The target was an actinomycete transcriptional regulator containing an amidase domain and an AraC-type DNA-binding helix-turn-helix domain. Its site comprised a set of strands bearing both hydrophobic and polar side chains, bordered by histidine-rich loops, the N-terminal segment and the end of a helix.

Target sequence: MPATLHEHALFAGRPVLGGVHQLNPGIEPHAHDFLEIAVIGSGYGRHVTSQGEHPLRRGQVIVLRPGAWHGFLDCADLTVANCCLSAQALRTELAALYDIPMLRRMLWTDPVASGTHGVAVTTVDPVAAEEAIAEIGLLERDLGADQGRPGRVLGRLVTVLGVLADGRDPERETPESAIHPAVAATIARFEAAPAHPWRLDDLARAVNLDPAYLGRLFGRHVGLTPLGFLARLRAERAATLLAHSTLPAARVGAAVGWDDPTYFARRFRTLVGLTPTEYRRRSRSTAHTEFSASAESTRKSS

The starting design, a helical minibinder of 67 residues: MKKFDFEGNQMFFMYFKQPLVNILRKWRRSGYDEANYRVLEEEAKEAADHLGVDGDEFVRQLREHYR

Modelled complex:
Amino acid sequence: MPATLHEHALFAGRPVLGGVHQLNPGIEPHAHDFLEIAVIGSGYGRHVTSQGEHPLRRGQVIVLRPGAWHGFLDCADLTVANCCLSAQALRTELAALYDIPMLRRMLWTDPVASGTHGVAVTTVDPVAAEEAIAEIGLLERDLGADQGRPGRVLGRLVTVLGVLADGRDPERETPESAIHPAVAATIARFEAAPAHPWRLDDLARAVNLDPAYLGRLFGRHVGLTPLGFLARLRAERAATLLAHSTLPAARVGAAVGWDDPTYFARRFRTLVGLTPTEYRRRSRSTAHTEFSASAESTRKSS
Amino acid sequence: MKKFDFEGNQMFFMYFKQPLVNILRKWRRSGYDEANYRVLEEEAKEAADHLGVDGDEFVRQLREHYR
């Protein structure tokens, strides 16, 4: 059964995890409340998402937004080099990555575009892919160092992202070089209070713009309208609550700013590709332990 | 009792090995401090739930395997 991984358990205060892996036969479908970047090397396999199953090819780069559901199936010595980015760190010490246009495109614009369900797949030139895989291997080494290497870890991460950004198809449209202050201020408001009943008119007034112009700025910098961006943020927060709490789905919707349960279910399904009920069901651990070291001394006490 | 495949389980390698080994190492560096052991135990049991194995047994096997 798929499970949803929580970054709190995995990151231990670090902004990133990463490594180079050989998959055979693969990893069962799962989700996680952190961002993942996977670079595909040699070998064979399929990627499964809410949009179906697709063959993997060398040089593909997969970006998964927090809460996106995926897995690797029928893998035969498939090289996957990944970087998992803490969602908390992306709001704090990694927030400056979004000021670099190609990184904003890779981490936000592409995977949150309409119909993606939080998953973007691109292809980088093969030399860039091999370089990124090698850098992720060095990142893995630095992450494993006994005393920690926070400066090297951060520098490695930025290098990986830069190599991937440089390796992208130059024919794609480039976002604005710097994020507009009005867009940044609006995002900061959304991050601070995602459940607040934000209105476009009020947001535009707060940054001294008319609503249509603020909408166009968001489209150019982020690829979504302001309220579309908010909806994505709410859906990502709801996915975390569905996976890691026992709140009824209606209460999850209300907690992120969608008081109408029917509306919440429709928005969540559109943005994530699963209903809230289905998302929670897939996030449940199937695991239970029947190891018979001692029937009476089993984990019942925990 | 089934022995966990620390060398072949790919979910463990991709997501859990590095964090858990680092937590285990921190516990050892602290002189086996109780607070750090509780962190190890909590995180390893959560990982065991995702891996479909018994939490107490997984903690024990993890400590032995990465001695």
């Amino acid at each position: 059964m798929p499970a949803t991984l929580h970054e709190h358990a995995l990151f231990a205060g670090r902004p990133v995890l990463g490594g180079v892996h050989q998959l055979n036969p693969g990893i069962e479908p799962h989700a996680h409340d952190f961002l993942e970047i996977a670079v595909i090397g040699s070998g064979y396999g399929r990627h499964v998402t809410s949009q179906g199953e697709h063959p993997l090819r060398r040089g593909q780069v997969i970006v998964l937004r927090p809460g996106a559901w995926h897995g690797f199936l029928d893998c035969a010595d498939l090289t996957v080099a990944n970087c998992c980015l803490s969602a908390q760190a992306l709001r704090t010490e990694l927030a400056a990555l979004y000021d670099i246009p190609m990184l904003r495109r890779m981490l936000w614009t592409d995977p949150v575009a309409s119909g993606t369900h939080g998953v973007a797949v691109t292809t980088v030139d093969p030399v860039a892919a091999e370089e990124a895989i090698a850098e992720i291997g060095l990142l893995e080494r630095d992450l494993g160092a006994d005393q920690g290497r926070p400066g090297r870890v951060l520098g490695r991460l930025v290098t990986v992202l830069g190599v991937l950004a440089d390796g992208r198809d130059p024919e794609r449209e480039t976002p604005e070089s710097a994020i507009h202050p009005a867009v940044a201020a609006t995002i900061a408001r959304f991050e601070a209070a995602p459940a607040h009943p934000w209105r476009l008119d009020d947001l535009a007034r707060a940054v001294n713009l008319d609503p249509a112009y603020l909408g166009r700025l968001f489209g150019r910098h982020v690829g979504l309208t302001p309220l579309g961006f908010l909806a994505r943020l709410r859906a990502e927060r709801a996915a975390t609550l569905l996976a890691h709490s026992t709140l009824p789905a209606a209460r999850v919707g209300a907690a992120v700013g969608w008081d109408d349960p029917t509306y919440f279910a429709r928005r969540f399904r559109t943005l994530v590709g699963l209903t809230p009920t289905e998302y929670r069901r897939r996030s449940r651990s199937t695991a239970h332990t029947e190891f018979s070291a001692s029937a009476e001394s089993t984990r019942k006490s925990s | 009792m089934k022995k966990f495949d620390f060398e072949g389980n790919q979910m463990f390698f991709m997501y859990f090995k590095q964090p858990l080994v680092n937590i285990l190492r921190k516990w050892r560096r602290s002189g086996y401090d109780e607070a750090n052991y509780r962190v190890l135990e909590e995180e390893a049991k959560e990982a065991a739930d995702h891996l479909g194995v018994d939490g107490d047994e997984f903690v024990r096997q993890l400590r032995e395997h990465y001695r």

Every structure and effect described here came from computational prediction, not measurement. Each step made one or more substitutions in the parent, meaning the best design up to that point.

The first step paired M14L with F16V, and the variant was predicted to underperform the parent by a wide margin. Both positions lay in the binder's first helix, where Met14 had rested against target His21, Leu23, Ile27 and Val80, and Phe16 against Leu5 and Leu10. The variant could not be placed reliably on the target. Shorter, branched side chains may have fitted these surfaces poorly, but neither substitution could be blamed alone.

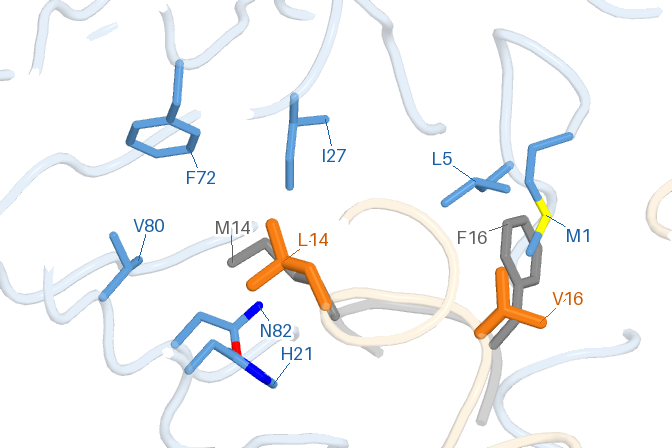
M14L and F16V, with old side chains in gray, new ones in orange and target residues, including Leu5, His21, Ile27 and Val80, in blue. These views use one predicted model apiece and draw its polar contacts as dashes; the text follows the consensus of the predictions, so the two can differ.

Modeling suggested that with D54P the binder kept about the same affinity. Neither aspartate nor proline at this loop position made a consistent target contact. Elsewhere, binder Asp49 gained a hydrogen bond to target His288, while binder Pro19 lost touch with Leu17. The parent was retained.

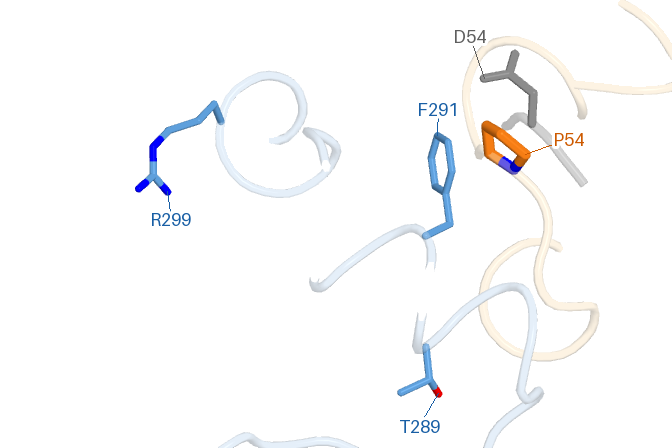
D54P, with target Thr289, Phe291 and Arg299.

M14Y seemed to enhance predicted affinity and was carried forward. Like methionine, the tyrosine lay against target His21, Ile27 and Val80. It gave up Leu23 in this model but reached Asn82 and Glu36, forming a hydrogen bond with the glutamate. The neighboring binder Tyr15 also gained a hydrogen bond to target His32. A ring tipped with a hydroxyl probably suited a pocket that was partly greasy and partly polar.

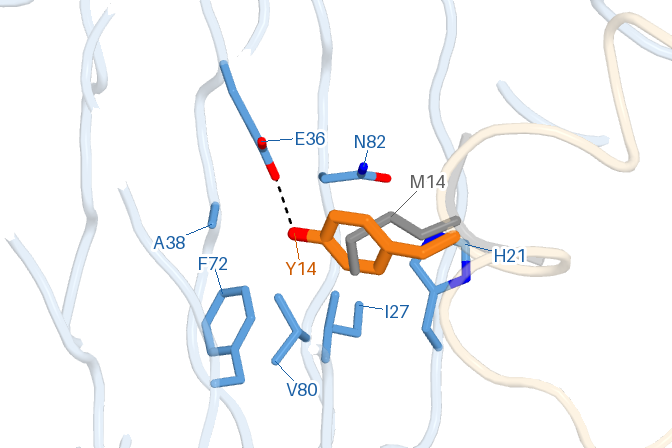
M14Y, with target His21, Ile27, Glu36, Val80 and Asn82.

Relative to the new parent, P19W greatly weakened the computed association and was dropped. Binder Pro19, in the first helix, had sat against target Leu10, and with tryptophan no dependable binding arrangement emerged. The indole may have been too bulky for a spot where the two proteins approached closely.

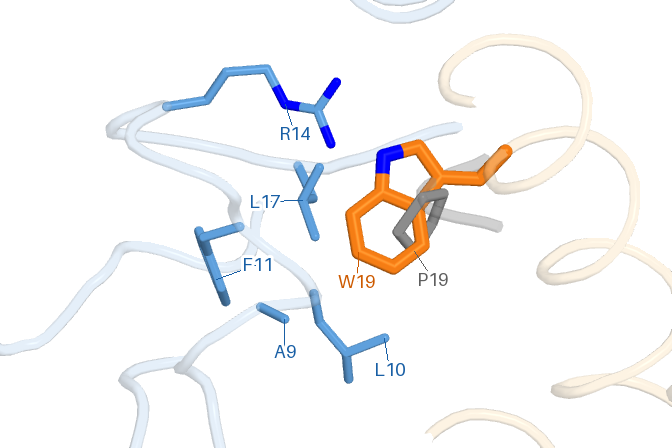
P19W laid onto the parent's pose, with target Ala9, Leu10, Arg14 and Leu17.

By the model's reckoning, the Y14S variant was a far weaker binder than the parent. Binder Tyr14 had touched target His21, Ile27, Val80 and Asn82 while hydrogen bonding to Glu36; with serine, the binder's placement became uncertain. Serine kept a hydroxyl but presumably could neither fill the pocket nor reach the glutamate. Tyr14 stayed.

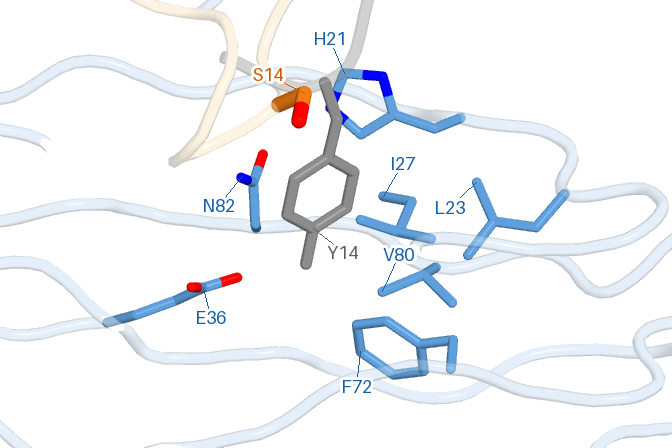
Y14S laid onto the parent's pose, with target His21, Ile27, Glu36, Val80 and Asn82.

Set against the parent, Y15Q was predicted to fall far short. Binder Tyr15 had nestled among target Leu5, His30, His32, Phe34, Glu36 and Cys84, with hydrogen bonds to His30, His32, Glu36 and His70. The glutamine variant yielded no trustworthy complex and was set aside. Its flexible amide could form hydrogen bonds, but probably could not replace a rigid ring holding a hydroxyl within this polar cluster.

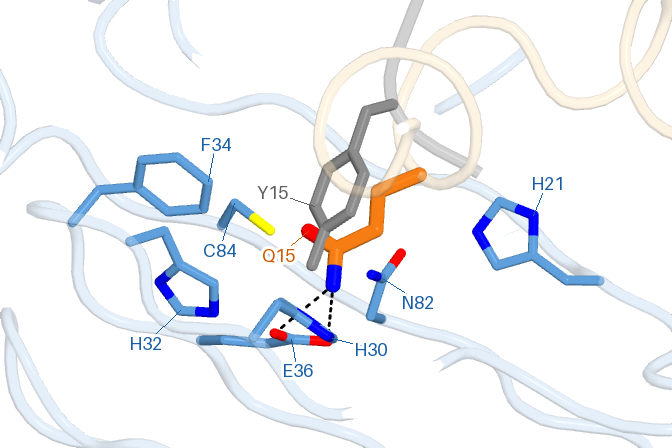
Y15Q, with target His30, His32, Phe34, Glu36 and Cys84.

With N22D, modeling indicated a large loss of affinity, so Asn22 was kept. This first-helix asparagine had made a hydrogen bond to the backbone of target Leu143, whereas aspartate formed a salt bridge with target Arg14. Binder Lys17 also paired with Glu140, and binder Gln18 met Leu17, but the second helix lost contacts with target Pro2, Leu5 and Ala9. The added negative charge may have drawn the binder into a poorer fit despite the new salt bridges.

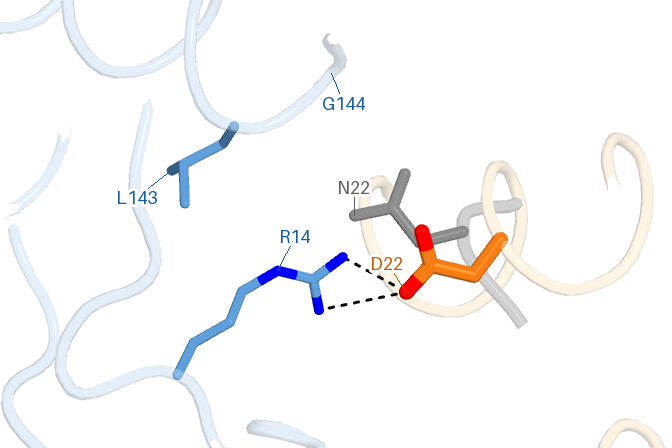
N22D, with target Arg14, Leu143 and Gly144.

F13Q appeared to improve modelled affinity and became part of the parent. At this first-helix position, both phenylalanine and glutamine only grazed target His21, so the contacts did not explain the gain. A polar side chain may simply have suited a position at the edge of the interface.

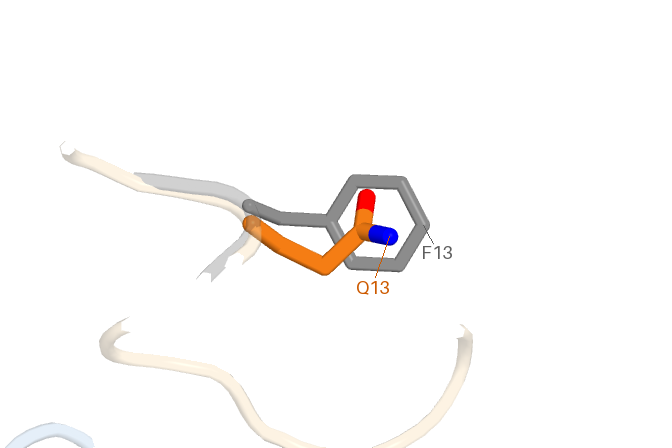
F13Q, with no target residue near enough to be drawn.

P19W, tried again on the parent that now carried Gln13, weakened the predicted association. Proline had touched target Leu10 and Leu17, but tryptophan kept only Leu10. The binder shifted, and its Glu43 came away from target Ala9. The penalty was milder than before, though again consistent with too much bulk, and proline remained.

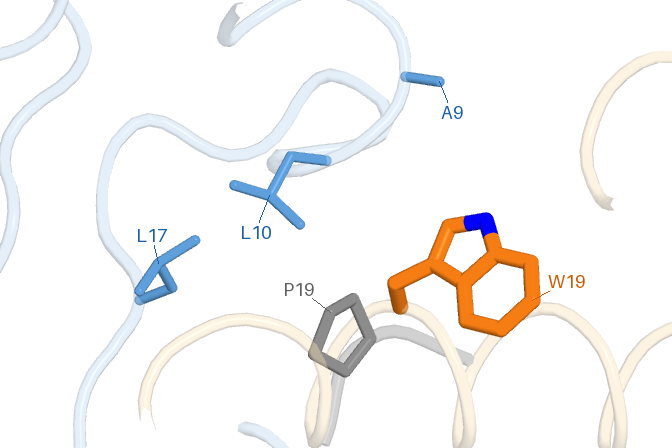
P19W, with target Ala9, Leu10 and Leu17.

The model judged the variant combining E43A and D49P a stronger binder than the parent, and both second-helix substitutions were kept. Glu43 had hydrogen bonded to target His8 and the backbone of Ala9; alanine surrendered those bonds but still lay against Ala9. Asp49 had only brushed target Met1, whereas proline settled against Pro2. Binder Met11 also picked up target Leu5. Compact nonpolar residues may have suited the target's N-terminal segment, although neither substitution was tested alone.

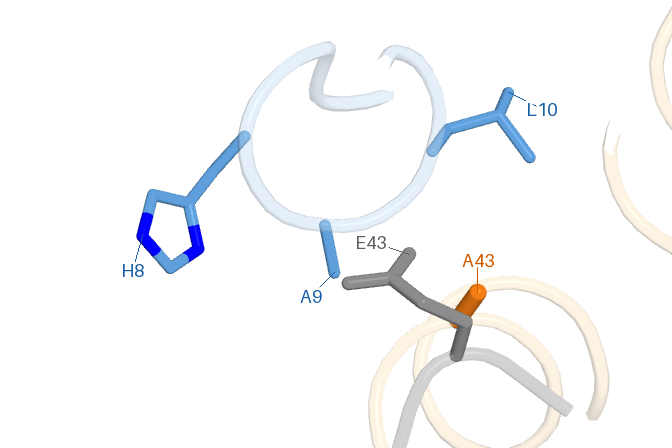
E43A, with target His8, Ala9 and Leu10.

Y15G was computed to perform far below this parent and was discarded. Glycine kept none of the tyrosine's packing, nor its hydrogen bonds to target Glu36 and the surrounding histidines. The binder moved, and although its Tyr14 gained a hydrogen bond to target Asn82, its Gln10 and Met11 lost packing against Gly26 and Leu5, respectively. Glycine may also have loosened the helix, but the similar result with glutamine pointed to the missing tyrosine side chain.

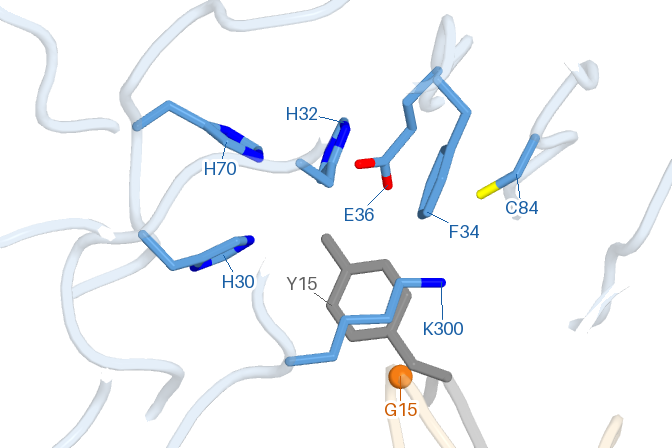
Y15G, with target His30, His32, Phe34, Glu36 and His70.

Upon Q18L, the binder was predicted to retain roughly its affinity. The first-helix glutamine had touched target Leu143 and hydrogen bonded to the backbone of target Gly18. Leucine lost that bond, kept Leu143 and added packing against Glu140, apparently an even trade. The parent stood.

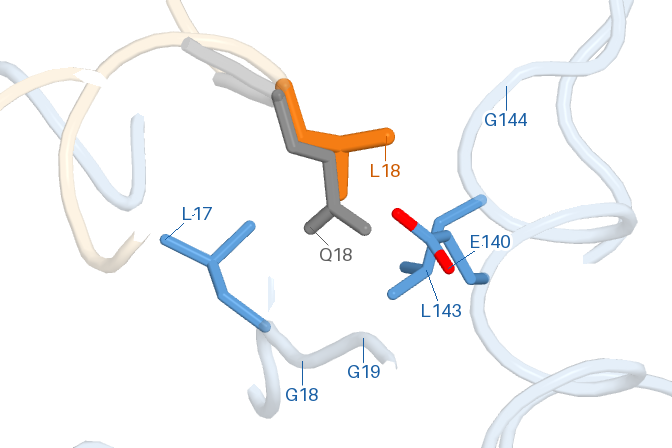
Q18L, with target Gly18, Glu140 and Leu143.

N22V seemed to leave predicted affinity essentially intact and was not adopted. Valine gave up the hydrogen bond to the target's Leu143 backbone and only skimmed Arg14, Leu143 and Gly144. That bond therefore looked dispensable, which suggested that aspartate had suffered mainly from its charge.

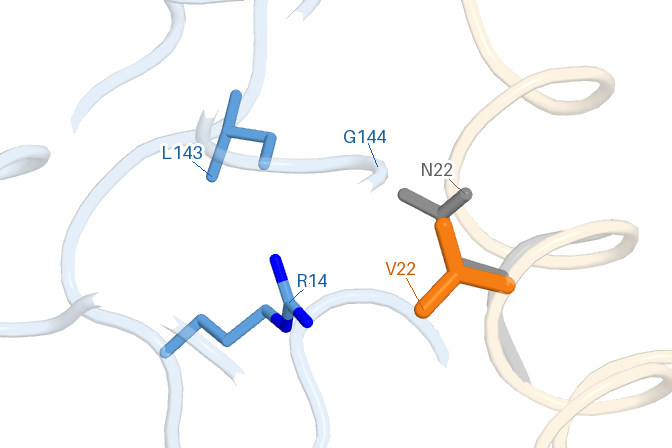
N22V, with target Arg14, Leu143 and Gly144.

Compared with the parent, M11L did not appreciably alter the modelled association. Methionine in the first helix had lain across target Leu5, Ile27 and His30, while leucine made only glancing contact with Leu5 and Ile27. Close packing here apparently added little, at least between these hydrophobic side chains. Met11 was left in place.

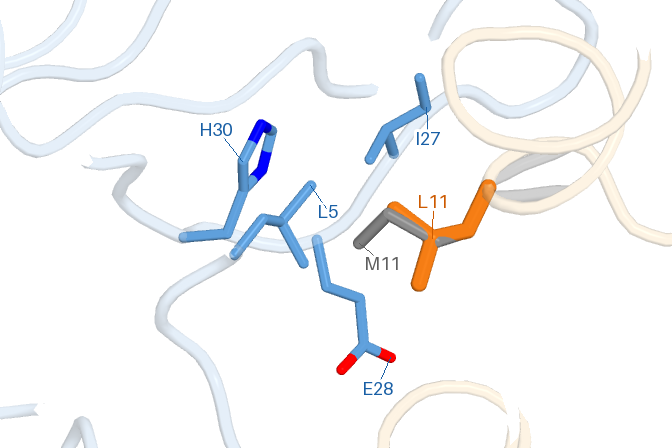
M11L, with target Leu5, Ile27, Glu28 and His30.

The best design overall carried F13Q, M14Y, E43A and D49P. It was predicted to bind far better than the start, and its interface was modelled with confidence.

Final sequence: MKKFDFEGNQMFQYYFKQPLVNILRKWRRSGYDEANYRVLEEAAKEAAPHLGVDGDEFVRQLREHYR

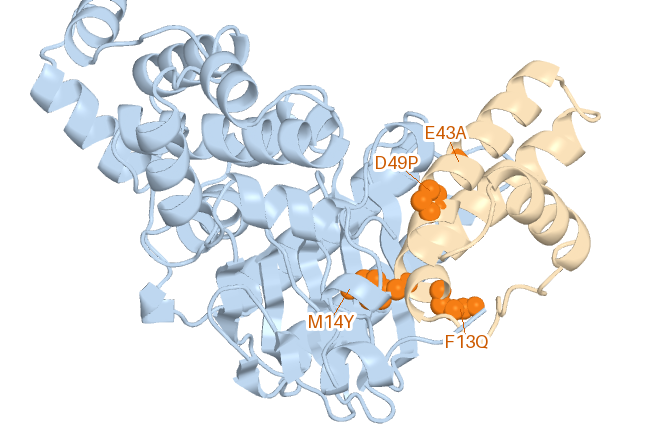
The final complex, with the target in pale blue, the binder in pale orange and side chains that differ from the start as orange spheres.

The predictions favored an interface carried by adjacent tyrosines on the binder's first helix, both hydrogen bonded to target Glu36. Tyr14 filled the pocket lined by His21, Leu23, Ile27, Phe72, Val80 and Asn82, while Tyr15 engaged His30, His32 and His70. Around them, binder Gln10 bonded to the backbone of target Gln22, Asn24 and Gly26, Phe16 covered Leu5 and Leu10, and Arg29 paired with Asp146, though none of these three was varied alone.

The models also preferred compact proline to tryptophan at binder position 19, glutamine to phenylalanine at 13, and Ala43 with Pro49 to the acidic pair they replaced. Leucine at 11 or 18 and valine at 22 were tolerated without clear gain. The changes to avoid, on these predictions, were a small side chain at 14, loss of the tyrosine at 15, bulk at 19, negative charge at 22, and Leu14 combined with Val16.